Side chains at the interface of a minibinder and a bacterial protein

We start with a helical minibinder of 81 residues, sitting against a mostly helical face of its target, a bacterial putative GTP cyclohydrolase 1 type 2. All the structures and binding changes here are computed, and none is measured in the lab.

The target sequence: MYKLVFFVPESHKELVKEAIFNAGAGQFDGYEFCSWETLGTGQFRPLSGSQPFIGESGKIEQVNEYRVETICTNDTIKAAVSALKLAHPYEEPAYQYWLVNQEDF

The starting binder: SIEEIFRYAYNYARERGVSEEDARAIISRIKRLVPESYERLEERGYNVNDPTVRAAGIASAFSRYLGMSLEEIKEVFRRFR

Structure prediction before any mutation:
């Protein structure tokens, strides 16, 4: 089983969630549309290739965004990541997934 | 139109060896899911007439049930709106 985590602006949060759930994310033991989210502050500093970046290349930027996490099976992770990329407003969305154990409940 | 997109998706499956019966079942399932998805999106304030919103609601099903790549999905929606 995979944990899938991504970061998204509020404007597209529910759109991306809908897309990945339709792709099979968030299904577990009689539940569907399962996720958890929290509002936080994303931070980054653009490097070379940020033109024209309002004279701010090399400046730390901060944006409000949601960290959303859900689960995927081995059969759904590939489709879920594709759906995430399609619905996300950024061409290079920030996301990660990794194997997790959830046995013997 | 949406009907042109569904017809394209059916032919996509058939060209890849999916039986006529299975291709119809896949498209029928996608057609049932789309109205439900749009209803949830409208309840959240999205405009389902927005091509990006419409594509997101349909395109994930195309990836899951038809195996279309992201680039193939983008081309379908560019071509047929």
């Amino acid at each position: 089983m995979y944990k899938l985590v991504f970061f998204v602006p509020e404007s597209h949060k529910e759109l991306v969630k809908e897309a990945i759930f339709n792709a099979g994310a968030g299904q577990f033991d009689g539940y569907e549309f399962c996720s958890w989210e929290t509002l936080g502050t994303g931070q980054f500093r653009p490097l070379s290739g940020s033109q024209p970046f309002i004279g701010e290349s090399g400046k730390i930027e901060q944006v409000n965004e949601y960290r959303v996490e859900t689960i995927c099976t081995n059969d759904t992770i590939k489709a879920a990541v594709s759906a995430l990329k399609l619905a996300h407003p950024y061409e290079e969305p920030a996301y990660q997934y990794w194997l997790v154990n959830q046995e013997d409940f | 139109s949406i009907e042109e997109i569904f017809r394209y998706a059916y032919n996509y499956a058939r060209e890849r060896g999916v039986s006529e019966e299975d291709a119809r079942a896949i498209i029928s399932r996608i057609k049932r899911l789309v109205p439900e998805s749009y209803e949830r999106l409208e309840e959240r304030g999205y405009n389902v007439n927005d091509p990006t919103v419409r594509a997101a609601g349909i395109a994930s099903a195309f990836s899951r049930y038809l195996g279309m790549s992201l680039e193939e999905i983008k081309e379908v929606f560019r071509r047929f709106r």

The binder's second helix and the loop after it lie along the target's Glu14, Leu15 and Glu18. Its third helix runs past the target's Leu15, Ala19 and Ala23, and its fourth rests on the target's Lys85 and Leu86. Each mutant carries one replacement and is compared with the baseline, the best design so far, which changes only when a mutant improves on it.

We begin with tryptophan in place of the binder's Leu70, which lies in the fourth helix against the target's Lys85 and Leu86. The predicted outcome for binding is a decline. The mutant has no reliable placement on the target, so we can only suspect that the double ring is too bulky here.

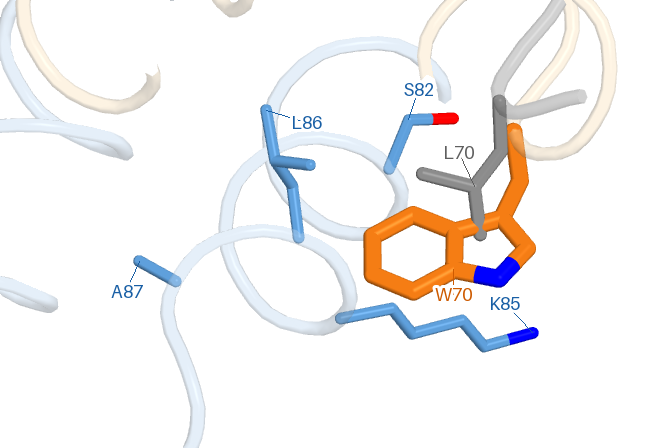
Tryptophan (orange) in place of the binder's Leu70 (gray), with the target's Ser82, Lys85, Leu86 and Ala87 in blue. The close-ups each come from a single predicted structure, whose polar contacts are dashed; the text goes by what most predictions agree on, which may be fewer bonds.

In the binder's second helix, Leu41 touches the target's Leu15 and Glu18. The short version for phenylalanine in its place: worse predicted binding. Its pose is uncertain, but a rigid ring may fit less well than leucine, although both are hydrophobic.

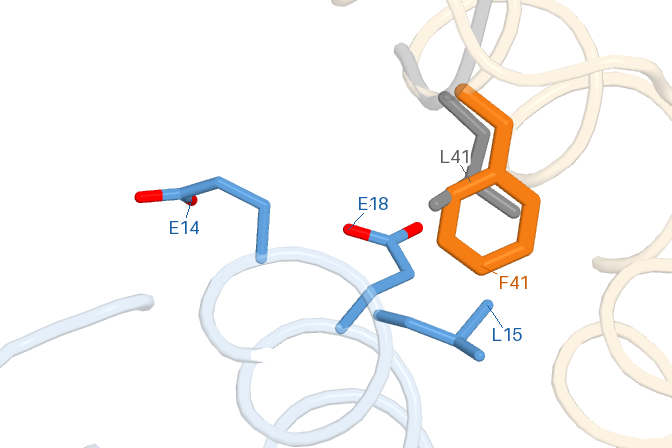
Phenylalanine in place of Leu41, beside the target's Glu14, Leu15 and Glu18.

Now take glutamine in place of that same Leu41. Binding-wise, this mutant is predicted to be severely impaired. No dependable complex emerges. Glutamine is close to leucine in size, so the likely trouble is a polar amide beside the target's greasy Leu15.

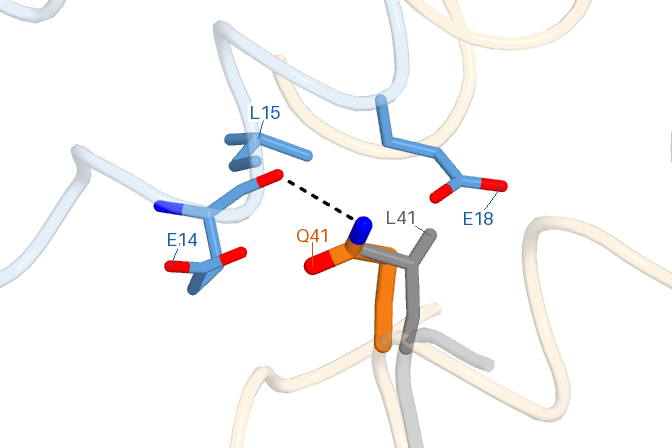
Glutamine in place of Leu41, beside the target's Glu14, Leu15 and Glu18.

A change is made to the binder's third helix: methionine in place of Val53, another neighbor of the target's Leu15. The computed outcome is a decline in binding. The new contacts cannot be read with confidence, though a long, flexible chain may be a poor substitute for compact valine.

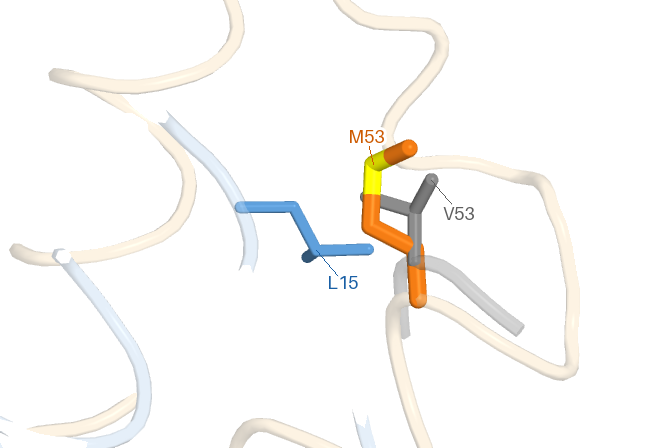
Methionine in place of Val53, next to the target's Leu15.

Farther along that helix, Ala61 makes no consistent contact with the target. The short version for leucine in its place: better predicted binding. Leucine reaches the target's Asn22, presumably covering surface that a methyl group is too short to touch. Leu61 joins the baseline.

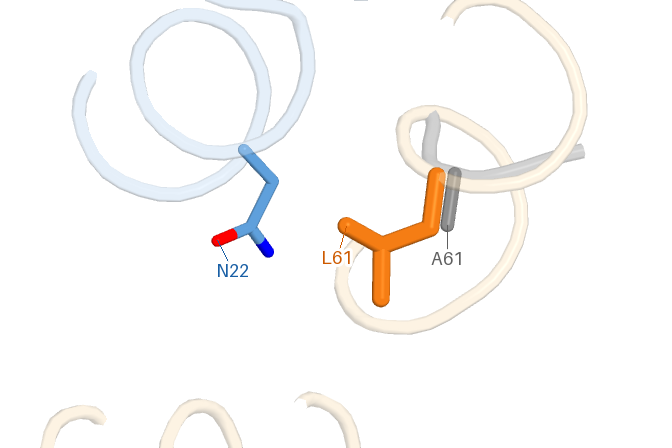
Leucine in place of Ala61, next to the target's Asn22.

Consider lysine in place of the binder's Arg40, a second-helix residue that forms a salt bridge with the target's Glu18 and leans on its Phe33. In predicted binding, the mutant is badly impaired, and it finds no convincing pose. The positive charge is retained, which suggests that arginine's reach and its flat guanidinium group matter as well.

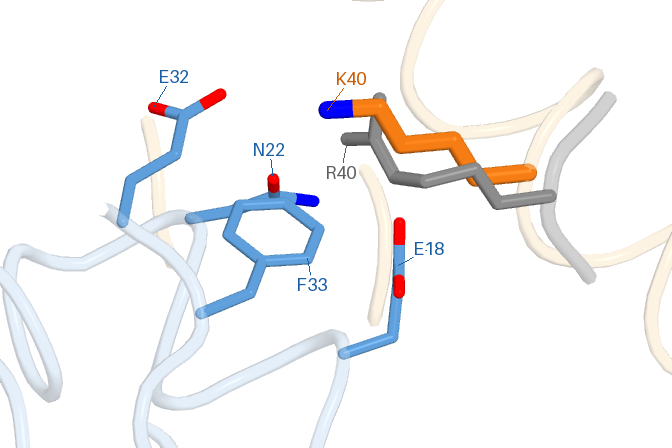
Lysine in place of Arg40, among the target's Glu18, Asn22, Glu32 and Phe33.

We change the binder's third helix: glutamate in place of Ala56, which touches the target's Leu15. The expected outcome for binding is a decline. There is no trustworthy structure to inspect, but a larger, charged side chain is probably hard to accommodate in this nonpolar spot.

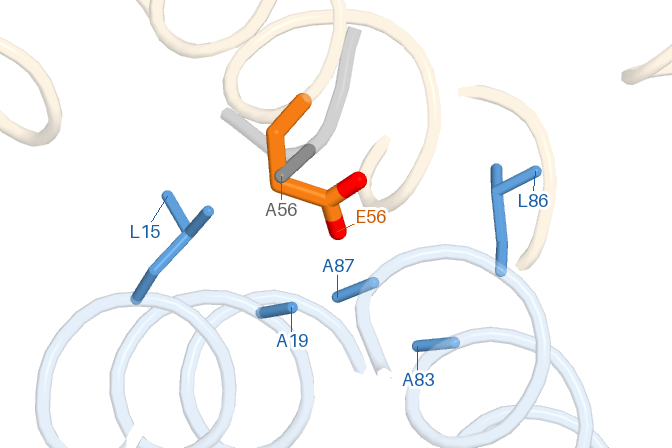
Glutamate in place of Ala56, among the target's Leu15, Ala19, Leu86 and Ala87.

One turn along, the binder's Ser60 hydrogen-bonds to the backbone of the target's Ala19 and nestles against its Ala19, Asn22 and Ala23. The short version for valine here: binding is expected to be much worse. The mutant cannot be placed reliably. Valine has no hydroxyl for that bond, and its branch may also hold the helices apart.

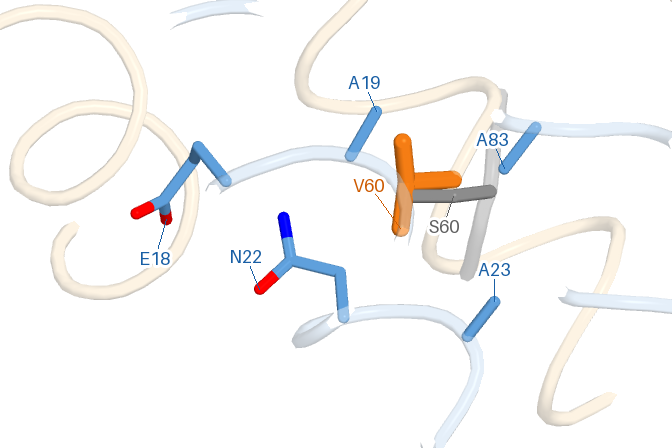
Valine in place of Ser60, laid onto the baseline's pose near the target's Ala19, Asn22 and Ala23.

Next comes alanine in place of Ser63, where the binder's third helix meets the target's Ala79. Binding-wise, this mutant is predicted to be improved. Alanine touches the same residue, so the contacts alone do not explain the gain. Perhaps a plain methyl group suits that nonpolar neighbor better than a hydroxyl does. The baseline now carries Leu61 and Ala63.

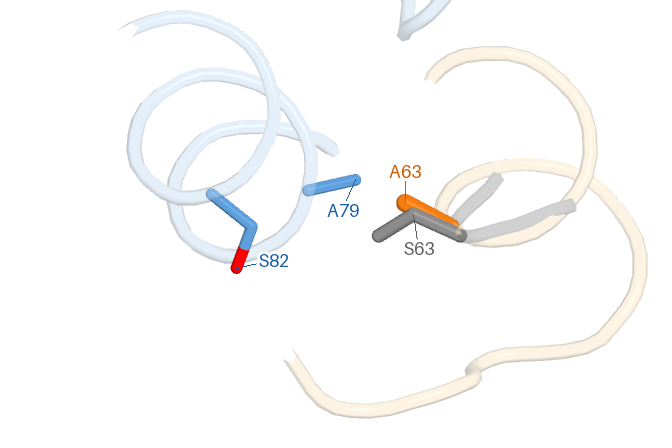
Alanine in place of Ser63, beside the target's Ala79 and Ser82.

Back in the binder's fourth helix, phenylalanine goes in place of Leu70, against the target's Lys85 and Leu86. The outcome for modelled binding is essentially no change. The ring keeps both contacts, while the binder's Ser60 loses its hydrogen bond to the target's Ala19. The site seems to tolerate a single ring better than tryptophan's two, but without a gain, leucine stays.

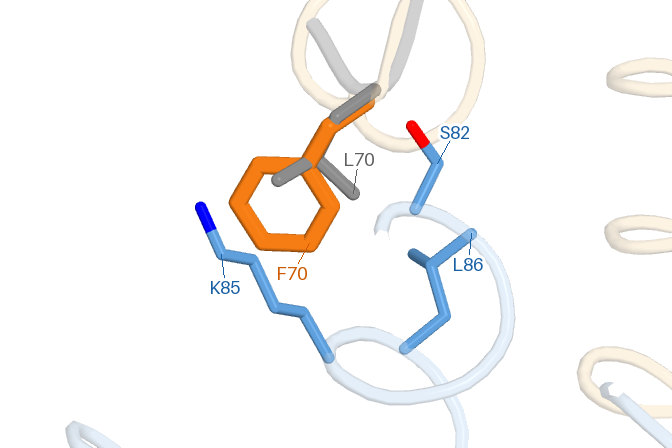
Phenylalanine in place of Leu70, beside the target's Ser82, Lys85 and Leu86.

Arg64, in the binder's third helix, lies over the target's Ala23 and Gly24 and hydrogen-bonds to its Gln27. In short, for glutamine in its place: binding is predicted to be far worse. Only the contact with Ala23 survives, so the shorter, neutral side chain apparently cannot span the surface that arginine covers.

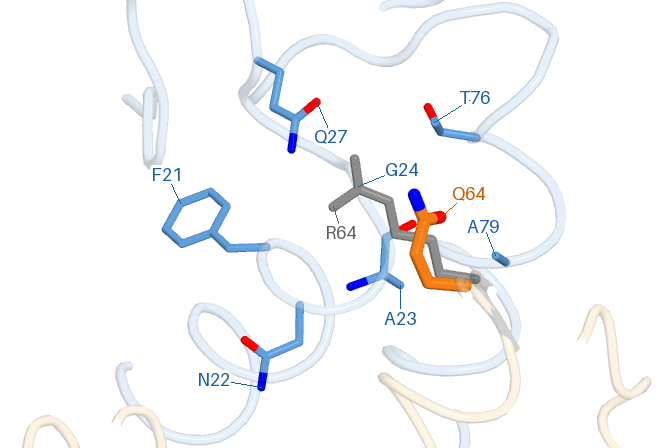
Glutamine in place of Arg64, near the target's Ala23, Gly24, Gln27 and Thr76.

We return to the binder's Leu41, against the target's Leu15 and Glu18, with tyrosine in its place. As for binding, the mutant is predicted to be greatly impaired. Tyrosine keeps both contacts and even adds hydrogen bonds to the target's backbone at Leu15 and Ala19. Meanwhile the target's Glu18 gains a salt bridge with the binder's Arg44 and loses its hydrogen bond from the binder's Ser37. As with phenylalanine, a ring may distort the fit, and extra bonds need not make up for that.

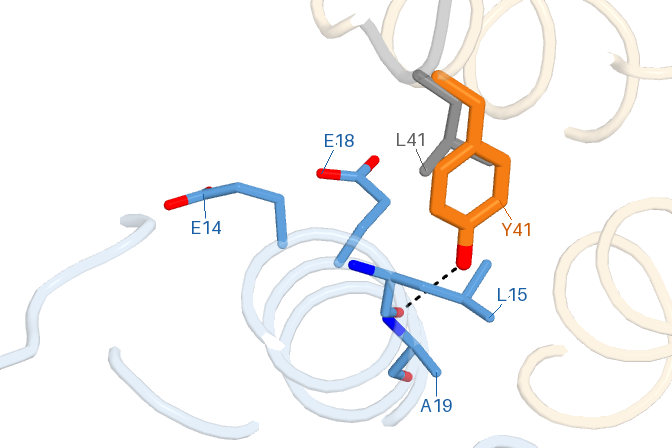
Tyrosine in place of Leu41, among the target's Glu14, Leu15, Glu18 and Ala19.

Another change is made to the binder's third helix: glycine in place of Ala59, which only grazes the target's Leu86. The predicted outcome for binding is a large improvement. Glycine makes just as little contact, but the backbone of the binder's Gly57 now hydrogen-bonds to the target's Asn22, while the binder's Arg64 loses its bond to the target's Gln27. Glycine usually costs a helix some stability, yet here losing the methyl may let the helix settle more favorably on the target. Gly59 joins Leu61 and Ala63 in the baseline.

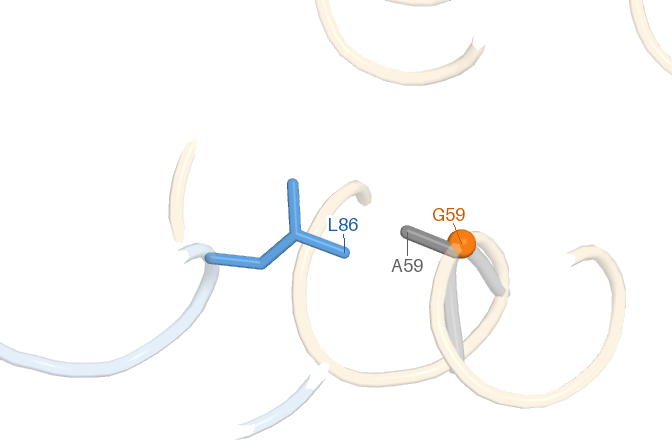
Glycine in place of Ala59, next to the target's Leu86.

In the binder's loop, Tyr46 rests on the target's Glu14 and Leu15 and hydrogen-bonds to the target's backbone at Ser11, Glu14 and Leu15. The short version for phenylalanine in its place: no real change in predicted binding. The bonds go with the hydroxyl while the ring keeps its contacts, suggesting that the ring does most of the work. Tyrosine stays.

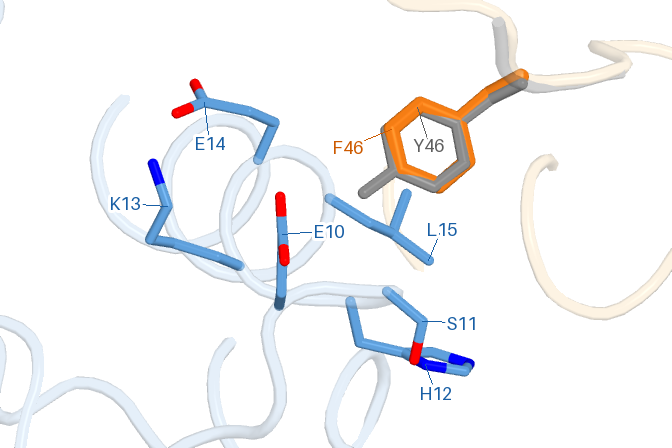
Phenylalanine in place of Tyr46, along the target's Glu10 through Leu15.

Now for glycine in place of the binder's Ala56, which in this baseline touches the target's Leu15 and Ala87. Binding-wise, the mutant is expected to be impaired. Glycine gives up both contacts and merely brushes the target's Ala19 and Leu86. The binder also loses Arg40's packing against the target's Glu18 and Gly57's bond to its Asn22. Taken with the glutamate result, this suggests a small hollow that one methyl group fills well.

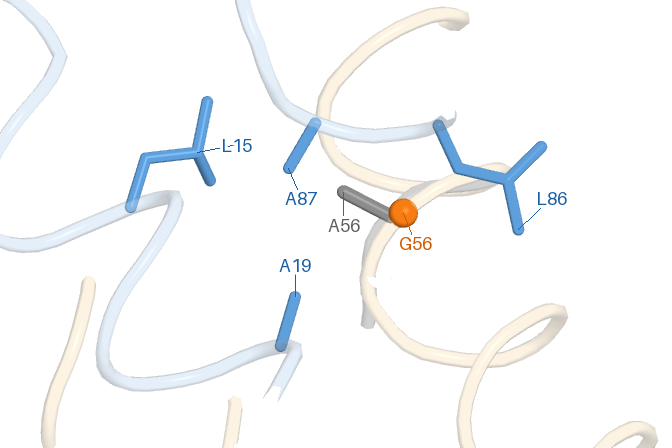
Glycine in place of Ala56, among the target's Leu15, Ala19, Leu86 and Ala87.

The binder next receives isoleucine in place of Ser60, which still touches the target's Ala19 and bonds to its backbone. The computed outcome for binding is a steep decline, with no credible arrangement of the two proteins. Like valine, isoleucine removes the hydroxyl and adds branched bulk, and we cannot tell which costs more.

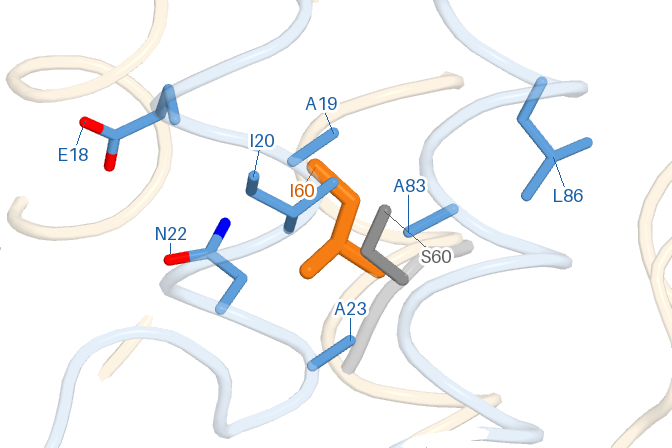
Isoleucine in place of Ser60, laid onto the baseline's pose near the target's Ala19, Asn22, Ala23 and Ala83.

The binder's Leu61 lies against the target's Asn22. In brief, for phenylalanine in its place: about the same computed binding. The ring meets Asn22 too, so reaching that residue may matter more than the exact shape that does it. Leucine stays.

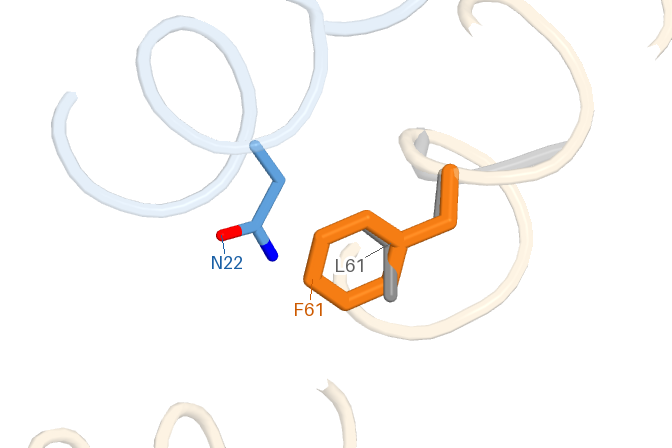
Phenylalanine in place of Leu61, next to the target's Asn22.

Take glutamate in place of the binder's Ala63, the neighbor of the target's Ala79. In modelled binding, this mutant is impaired. Glutamate keeps that contact and hydrogen-bonds to the target's Ser82, and the binder's Lys74 now meets the target's Leu86. However, the binder's Val53 and Ser60 lose their packing against the target's Leu15 and Ala19, respectively. The longer, charged side chain may shift the helix at the expense of the central contacts.

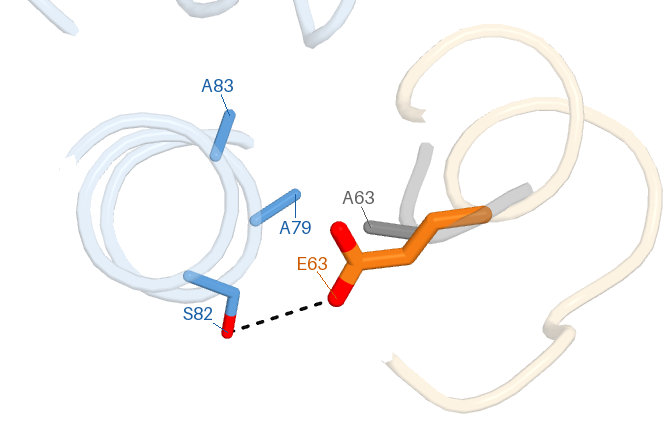
Glutamate in place of Ala63, beside the target's Ala79, Ser82 and Ala83.

The best design overall therefore has glycine in place of Ala59, leucine in place of Ala61 and alanine in place of Ser63. It is predicted to bind far better than the starting design, and its interface is modelled with confidence.

Its sequence: SIEEIFRYAYNYARERGVSEEDARAIISRIKRLVPESYERLEERGYNVNDPTVRAAGIGSLFARYLGMSLEEIKEVFRRFR

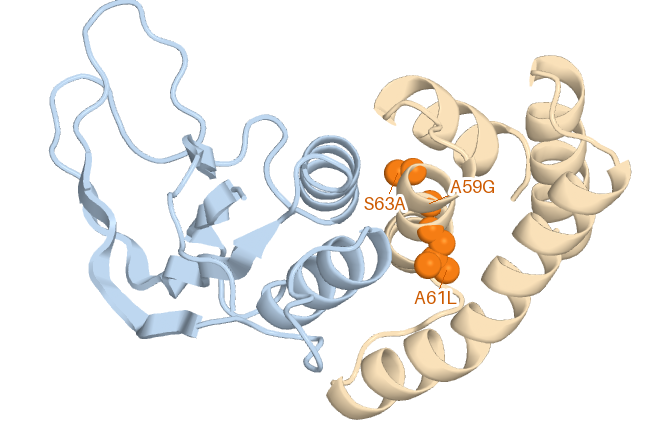
The final complex, with the target in pale blue, the binder in pale orange and the side chains that differ from the start as orange spheres.

So what does this target want from a binder? Around the target's Leu15, the predictions favor nonpolar side chains of closely matched size: leucine at binder position 41, valine at 53 and alanine at 56, with a ring at 46 that can be tyrosine or phenylalanine. They favor arginine at 40, facing the target's Glu18 and Phe33, and at 64, lying across its Ala23 and Thr76.

Along the binder's third helix they favor small residues, with glycine at 59, a hydrogen-bonding serine at 60 and alanine at 63. Position 61 benefits from something larger, leucine or phenylalanine, to reach the target's Asn22. Either of those also serves at 70, against the target's Lys85 and Leu86.

The predictions argue most strongly against glutamine or tyrosine at 41, valine or isoleucine at 60, lysine at 40 and glutamine at 64. They also disfavor phenylalanine at 41, methionine at 53, glycine at 56, glutamate at 56 or 63, and tryptophan at 70. On this surface, a close fit appears to count for more than an added side-chain hydrogen bond.